# Shaping a minibinder for a pentatricopeptide repeat protein

A phenylalanine, its greasy ring projecting from a helix, marks this site on a pentatricopeptide repeat-containing protein from Rotaria magnacalcarata. A script mutated a 74-residue minibinder against it, comparing each variant with the best so far, the working design. All structures and outcomes here were computed, and none was tested in the lab.

Target: MWVNIDFRYQSVNRLFIFFCLRKGKCGSIEKAKNVFNLVVDRDTITYTAMINAFALNGMGTQAVELYREMPNNLRNHVSQICVLNACSHAGLLHEARTIFNEISLKTESIITTMVDCLSRLFMFDEAQKLIEDYEKTNTPSIVMYS

Starting binder: GMTPEEEEALVLEYARRQTEALLAGDFARAVQLLKDQVAEAGARGASQEEIKRLVDMVQEQVILNQVADFNRNN

Folding the sequences together gives this model.
């Protein structure tokens, strides 16, 4: 059940994007793009939902392009997970490496996402090294090893 | 009424339950717990800033669930 809040006009736009993305296949992506283009003060959630929509619809290049348009101060671990996931499923290994290297705070979730990407693209030695490098300074969760 | 100490304890309890749901892989439960927290904050008259932060967390968790579901099926 959603709570009605004073910012509901902007929240309605974000919720509409979420509904399109949850149910989004081919037809829904065009509606999501149209709504995204109409939002005036795009925030982290607006950009991130659209990036994820591109990723889920096999449009990895468009996901990366939008991530690059996203103001740096709006980016967070969720947007970074979404764009790396988009690279993973679209085979955009160079873009995945570039984006990953630019992330200053590499959380466990970011490392896990990149390991999955490298493994999906058969870069097993690189994935293993990344796990080992992370383990030298951290206590990873079980999710990283899957 | 609620004291700052009581508010902190409530927030920590929601965080504990959220962590348990995520560790169990119960992502639907994780989203529902955040929605319950939004409803609770609204009922006690929490600030608009706190409610907006909680709503953002719901939306972020929904996105993360979509990523997890997509990776499971692909």
């Amino acid at each position: 059940m959603w709570v009605n809040i004073d910012f509901r006009y902007q929240s309605v736009n974000r919720l509409f994007i979420f509904f399109c993305l949850r149910k989004g296949k081919c037809g829904s992506i065009e509606k999501a793009k149209n709504v995204f283009n109409l939002v005036v003060d795009r925030d982290t959630i607006t950009y991130t939902a659209m990036i994820n929509a591109f990723a889920l619809n096999g449009m990895g290049t468009q996901a990366v392009e939008l991530y690059r348009e996203m103001p740096n101060n709006l980016r967070n671990h969720v947007s970074q997970i979404c764009v790396l996931n988009a690279c993973s499923h679209a085979g955009l290994l160079h873009e995945a490496r570039t984006i990953f290297n630019e992330i200053s705070l590499k959380t466990e979730s970011i490392i896990t996402t990149m390991v999955d990407c490298l493994s999906r693209l058969f870069m097993f030695d690189e994935a293993q090294k990344l796990i080992e490098d992370y383990e030298k300074t951290n206590t990873p969760s079980i999710v990283m090893y899957s | 009424g609620m004291t700052p100490e009581e508010e902190e304890a409530l927030v920590l309890e929601y965080a504990r339950r959220q962590t348990e749901a995520l560790l169990a892989g119960d992502f639907a439960r994780a989203v529902q717990l955040l929605k319950d927290q939004v409803a609770e904050a609204g009922a006690r008259g929490a600030s608009q800033e706190e409610i907006k932060r909680l709503v953002d967390m719901v939306q972020e968790q929904v996105i993360l669930n979509q990523v997890a579901d997509f990776n499971r099926n692909n």

That phenylalanine is F18. The binder began with its third helix across the site, resting Q59, V62 and I63 on the ring. Mutations always refer to the binder.

## 1. V67G, F70K, N71R

V67G, F70K and N71R lowered predicted affinity sharply. Binder F70 had lain against target L56 and H89, while N71 hydrogen-bonded to target N85 and H89. No reliable pose emerged, though glycine may have loosened the helix.

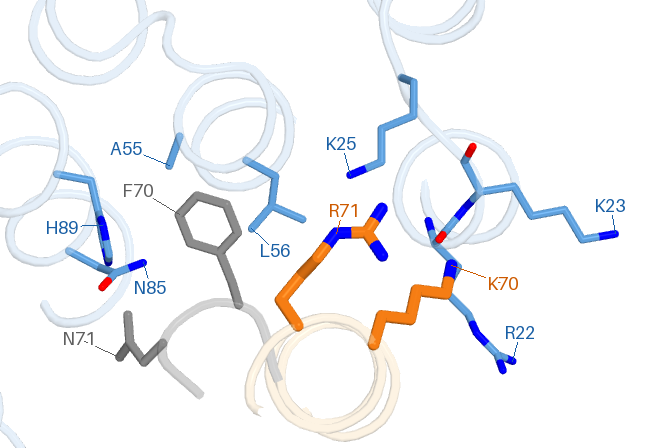
N71R and F70K overlaid on the earlier pose near target L56, N85 and H89, with old side chains gray, new ones orange and target residues blue. Dashes in these pictures mark polar contacts in a single prediction; some don't hold up in repeat predictions, and the text doesn't count them.

## 2. Q48Y, F70V

With Q48Y and F70V, the modelled interaction became far weaker. Binder Q48 had only grazed target F7, whereas valine might not span F70's patch on target L56 and H89. The variant could not be placed with confidence.

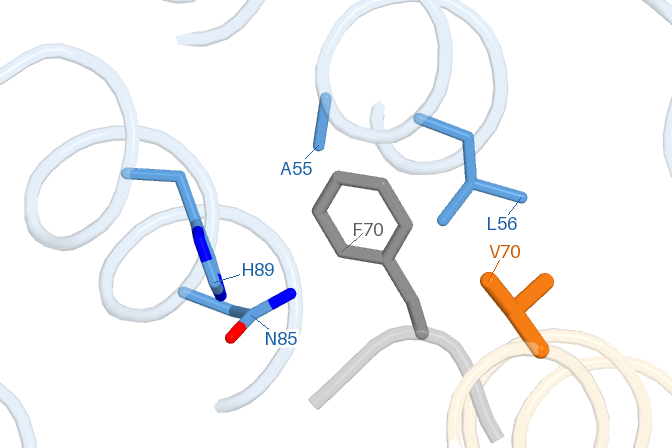
F70V overlaid on the earlier pose near target L56 and H89.

## 3. Q59M, L64Q, V67I

Q59M, L64Q and V67I raised predicted affinity and entered the working design. Methionine added target S11 and L15 to glutamine's contacts, and isoleucine settled against target N52 and C82, which valine had merely brushed. Binder Q64 lost target I81.

The pose also shifted, bringing binder L22 onto target F18 and F19, and binder F27 onto target L15. Broader nonpolar contact plausibly helped.

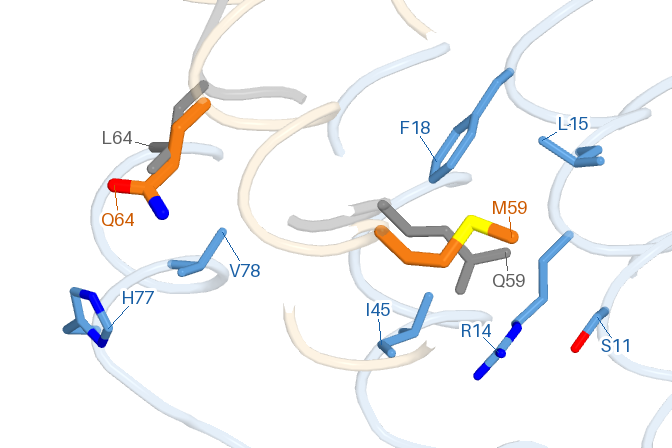
Q59M and L64Q among target S11, L15, F18, I45 and V78.

## 4. D26M, K52I, N71S

The predicted effect of D26M, K52I and N71S was strongly negative. Binder D26 had skimmed target F19, and K52 had leaned on target F7. Serine may be too short for N71's hydrogen bonds, but there was no dependable pose to check.

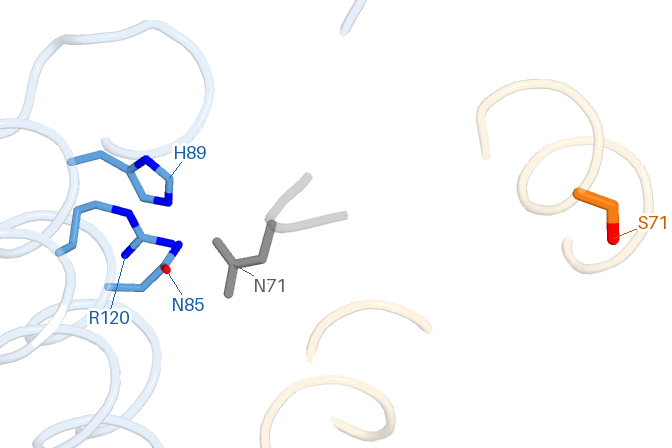
N71S overlaid on the earlier pose near target N85 and H89.

## 5. I51Q, Q66R, F70L

I51Q, Q66R and F70L weakened the modelled interaction greatly. Binder Q51 reached target F7, R66 hydrogen-bonded to target L21's backbone instead of packing there, and L70 kept phenylalanine's partners. Binder I67 lost target N52, but these changes hardly explain so large a drop.

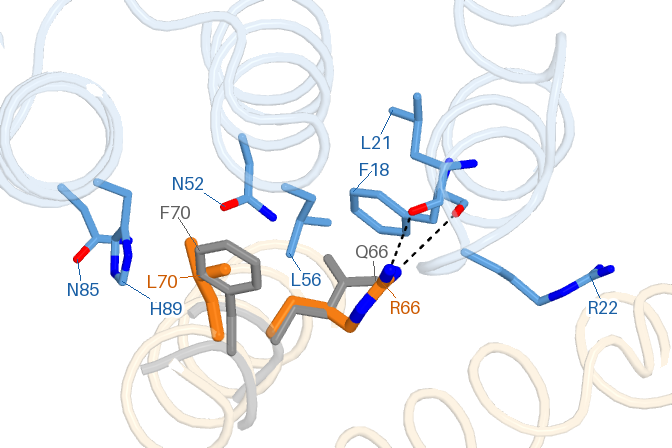
F70L and Q66R near target L21, L56 and H89.

## 6. F27I, Q66F, I67M

Predicted affinity fell with F27I, Q66F and I67M. Binder I27 still met target L15, F16 and F19. However, F66 gave up target L21 for glancing contacts, and M67 traded target N52 for I81, suggesting a poorer fit along the third helix.

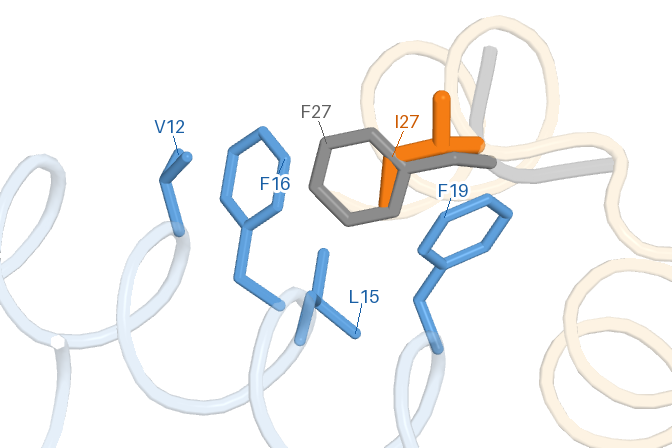
F27I beside target L15, F16 and F19.

## 7. L22Y, I67F

L22Y and I67F had a large negative predicted effect. Both rings touched more: tyrosine added target L21 and R22, and phenylalanine added target A55, L56 and N85. Yet binder V62 lost target F18 and binder I63 lost target A49, so the bulk may have unseated the helix's middle.

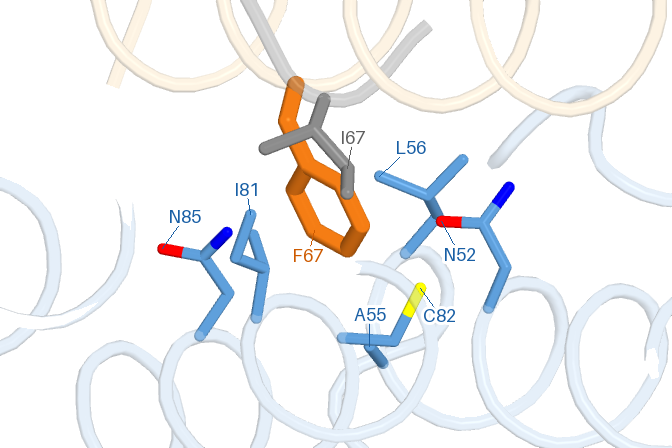
I67F among target N52, L56, C82 and N85.

## 8. A30D, E60H

A30D and E60H left the modelled interaction much weaker. Histidine kept glutamate's contacts with target I45 and N76 and added V78. The pose shifted, though, separating binder L22 from target F19 and binder F27 from target L15 and F16. Aspartate's charge may have been unwelcome where alanine had brushed target L15.

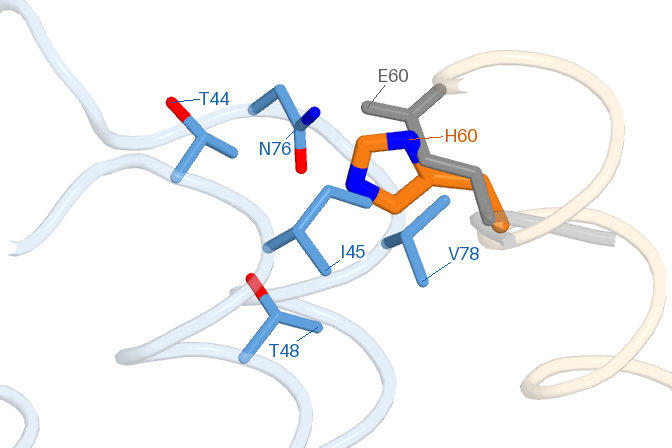
E60H near target I45, N76 and V78.

## 9. S47Q, I63E

After S47Q and I63E, predicted affinity plunged and no trustworthy pose remained. Binder S47 had no stable partner, but I63 had nestled among target F18, T48, A49, N52 and V78. Burying a charge there would probably be costly.

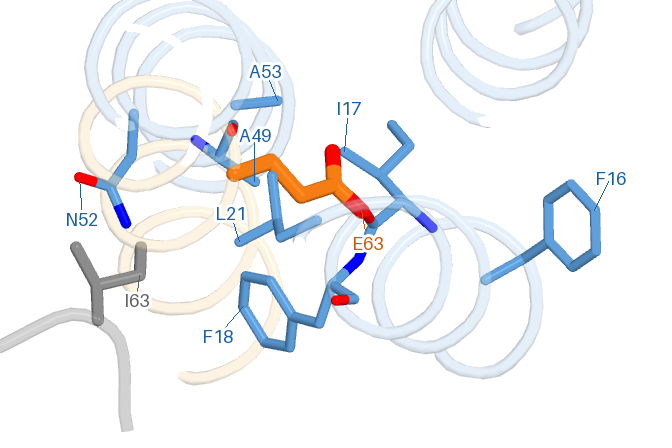
I63E overlaid on the earlier pose near target F18, A49 and N52.

## 10. Q64A, I67S

Q64A and I67S weakened the modelled interaction. Alanine let go of target V78, and serine exchanged packing on target N52 and C82 for a hydrogen bond to N85. That bond apparently could not repay the lost packing.

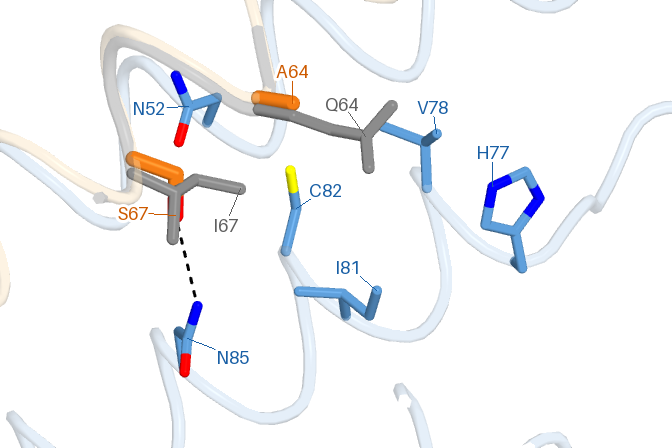
I67S and Q64A near target N52, V78, C82 and N85.

## 11. Q48N, I63P, F70Y

For Q48N, I63P and F70Y, predicted affinity was far lower, with no credible pose. Binder Q48 had rested on target W2 and V3, and F70 on target L56 and H89. Proline, which disrupts helices, was a likely culprit in I63's enclosed spot.

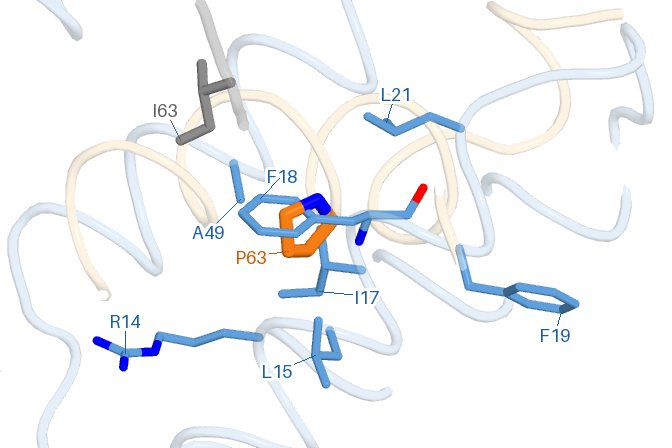
I63P overlaid on the earlier pose near target F18 and A49.

## 12. E60L, Q64L

The modelled interaction grew stronger with E60L and Q64L, and both were carried forward. Binder L60 gave up a hydrogen bond to target N76 but covered I45 and V78, while L64 stayed on target V78. Leucines likely suited this nonpolar patch better than polar side chains.

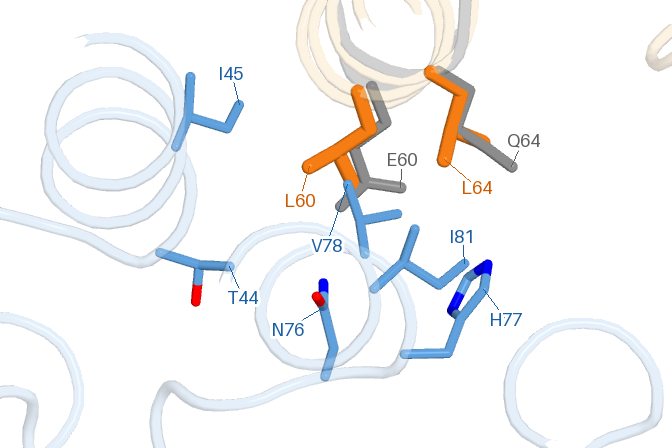
E60L and Q64L near target I45, N76 and V78.

## 13. K35A, D56N

K35A and D56N made the predicted effect heavily negative. Binder position 35 had no lasting contact either way. Asparagine kept target I45 but lost aspartate's salt bridge to target R14, with nothing replacing it. The pose moved, pulling binder L22 off target F18 and F19, and binder F27 off target L15.

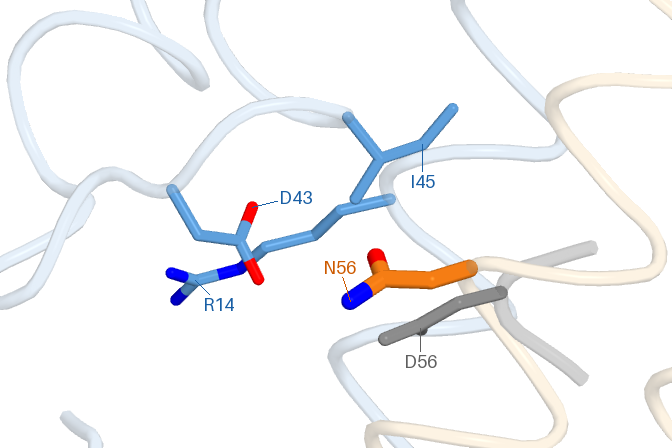
D56N beside target R14 and I45.

## 14. L22I, A24D, F70S

Predicted affinity dropped with L22I, A24D and F70S. Isoleucine held target F18 but lost F19 and a backbone hydrogen bond to target R22, which aspartate did not engage either. Serine scarcely reached target L56 and missed H89, so thinner packing probably contributed.

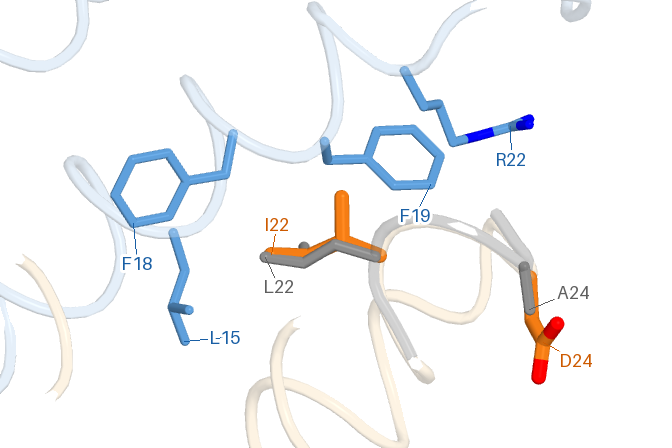
L22I and A24D near target F18, F19 and R22.

## 15. A46L, D56N, M59Q

A46L, D56N and M59Q gave higher predicted affinity and became part of the working design. Binder position 46 stayed clear of the target. This time binder N56 and Q59 both hydrogen-bonded to target R14, and Q59 also bonded to target S11's backbone.

Binder K52 no longer sat near the like-charged target R14. Compared with variant 13, this suggests that the salt bridge was dispensable when other bonds satisfied the arginine.

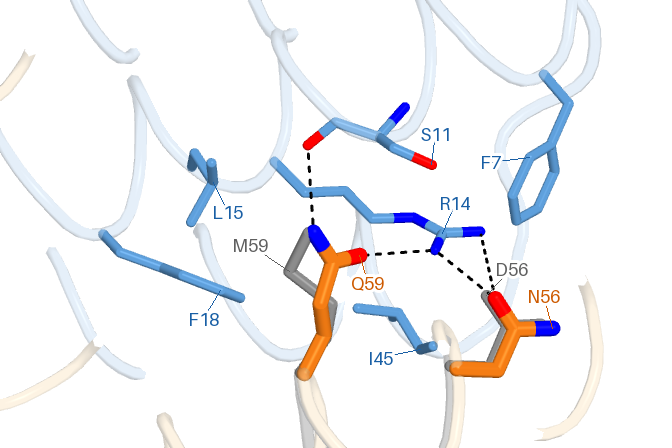
M59Q and D56N near target F7, S11, R14 and F18.

## 16. Q48P, I67V

Q48P and I67V left predicted affinity essentially unchanged and were not kept. Proline swapped glutamine's hold on target V3 for contact with target M1, and valine only grazed target N52 and C82. The contacts do not explain why looser packing cost so little.

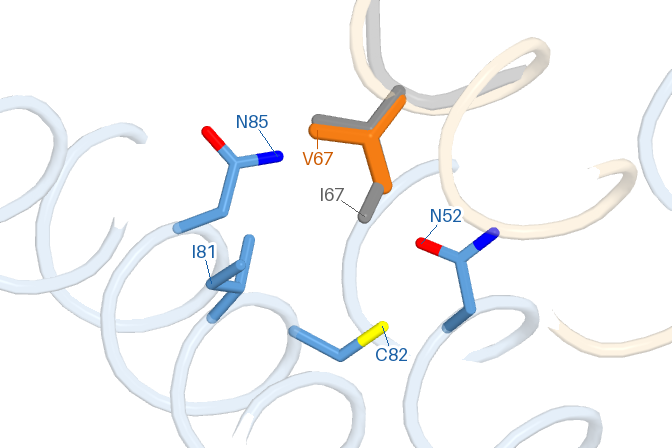
I67V near target N52, I81, C82 and N85.

## 17. K52Q, L64P, F70R

The modelled interaction weakened severely with K52Q, L64P and F70R. Glutamine and arginine kept their predecessors' partners, but proline lost target I81 and almost left V78. Binder I63, Q66 and I67 also shed packing, consistent with a distorted helix.

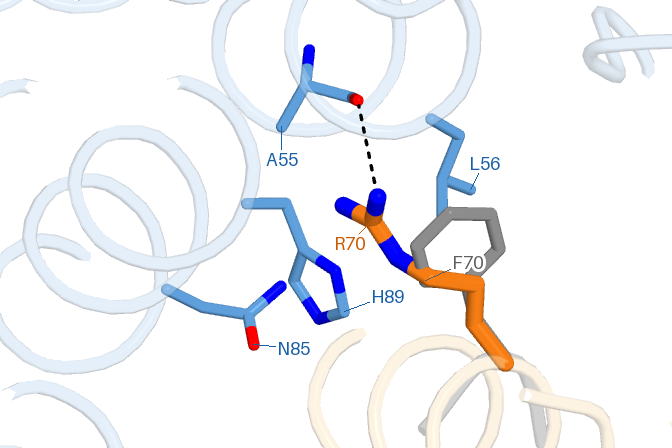
F70R near target A55, L56 and H89.

## 18. G25V, I63Y

G25V and I63Y produced much lower predicted affinity. Valine moved against target F19, while tyrosine gained target I45 but lost F18, N52 and V78. Binder Q59 also parted from target R14. The ring was probably too large for isoleucine's niche.

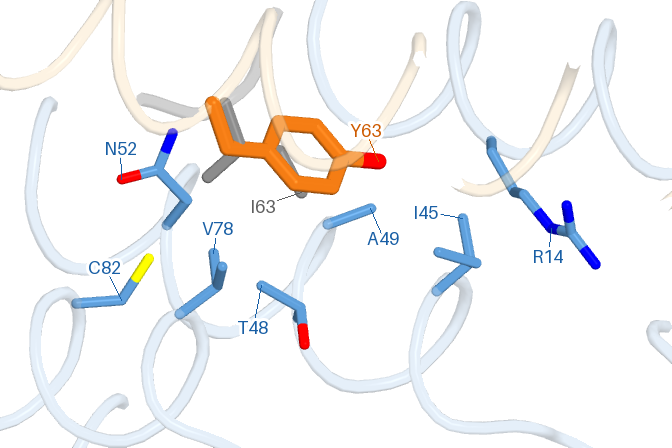
I63Y among target I45, T48, A49, N52 and V78.

## The final design

Variant 15 was the best overall, with a confidently modelled interface and far higher predicted affinity than the start. Positions 59 and 64 had reverted, leaving A46L, D56N, E60L and V67I.

Final binder: GMTPEEEEALVLEYARRQTEALLAGDFARAVQLLKDQVAEAGARGLSQEEIKRLVNMVQLQVILNQIADFNRNN

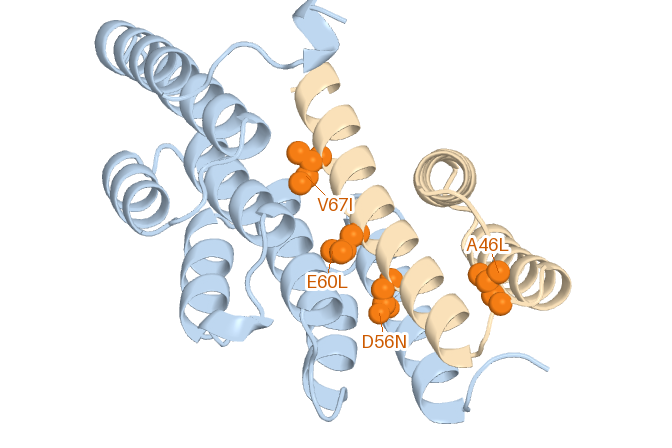
The final complex, with the target pale blue, the binder pale orange and side chains that differ from the start as orange spheres.

## What this target wants

The predictions favor an intact third helix with medium-sized nonpolar side chains: binder I63 between target F18 and V78, L60 and L64 over target I45, V78 and I81, and isoleucine or valine at binder position 67. Binder L22 and F27 extend this cover across target L15, F16 and F19.

At the edges, they favor amides: binder N56 and Q59 for target R14, Q66 by target F18 and L21, and N71 for target N85 and H89. Binder F70 belongs against target L56 and H89, as every variant replacing it fared worse.

Since mutations always came in groups, these preferences are inferences. The predictions argue against proline in the middle of the third helix, charge at binder position 63, large rings at 63 or 67, and leaving target R14 without a polar partner.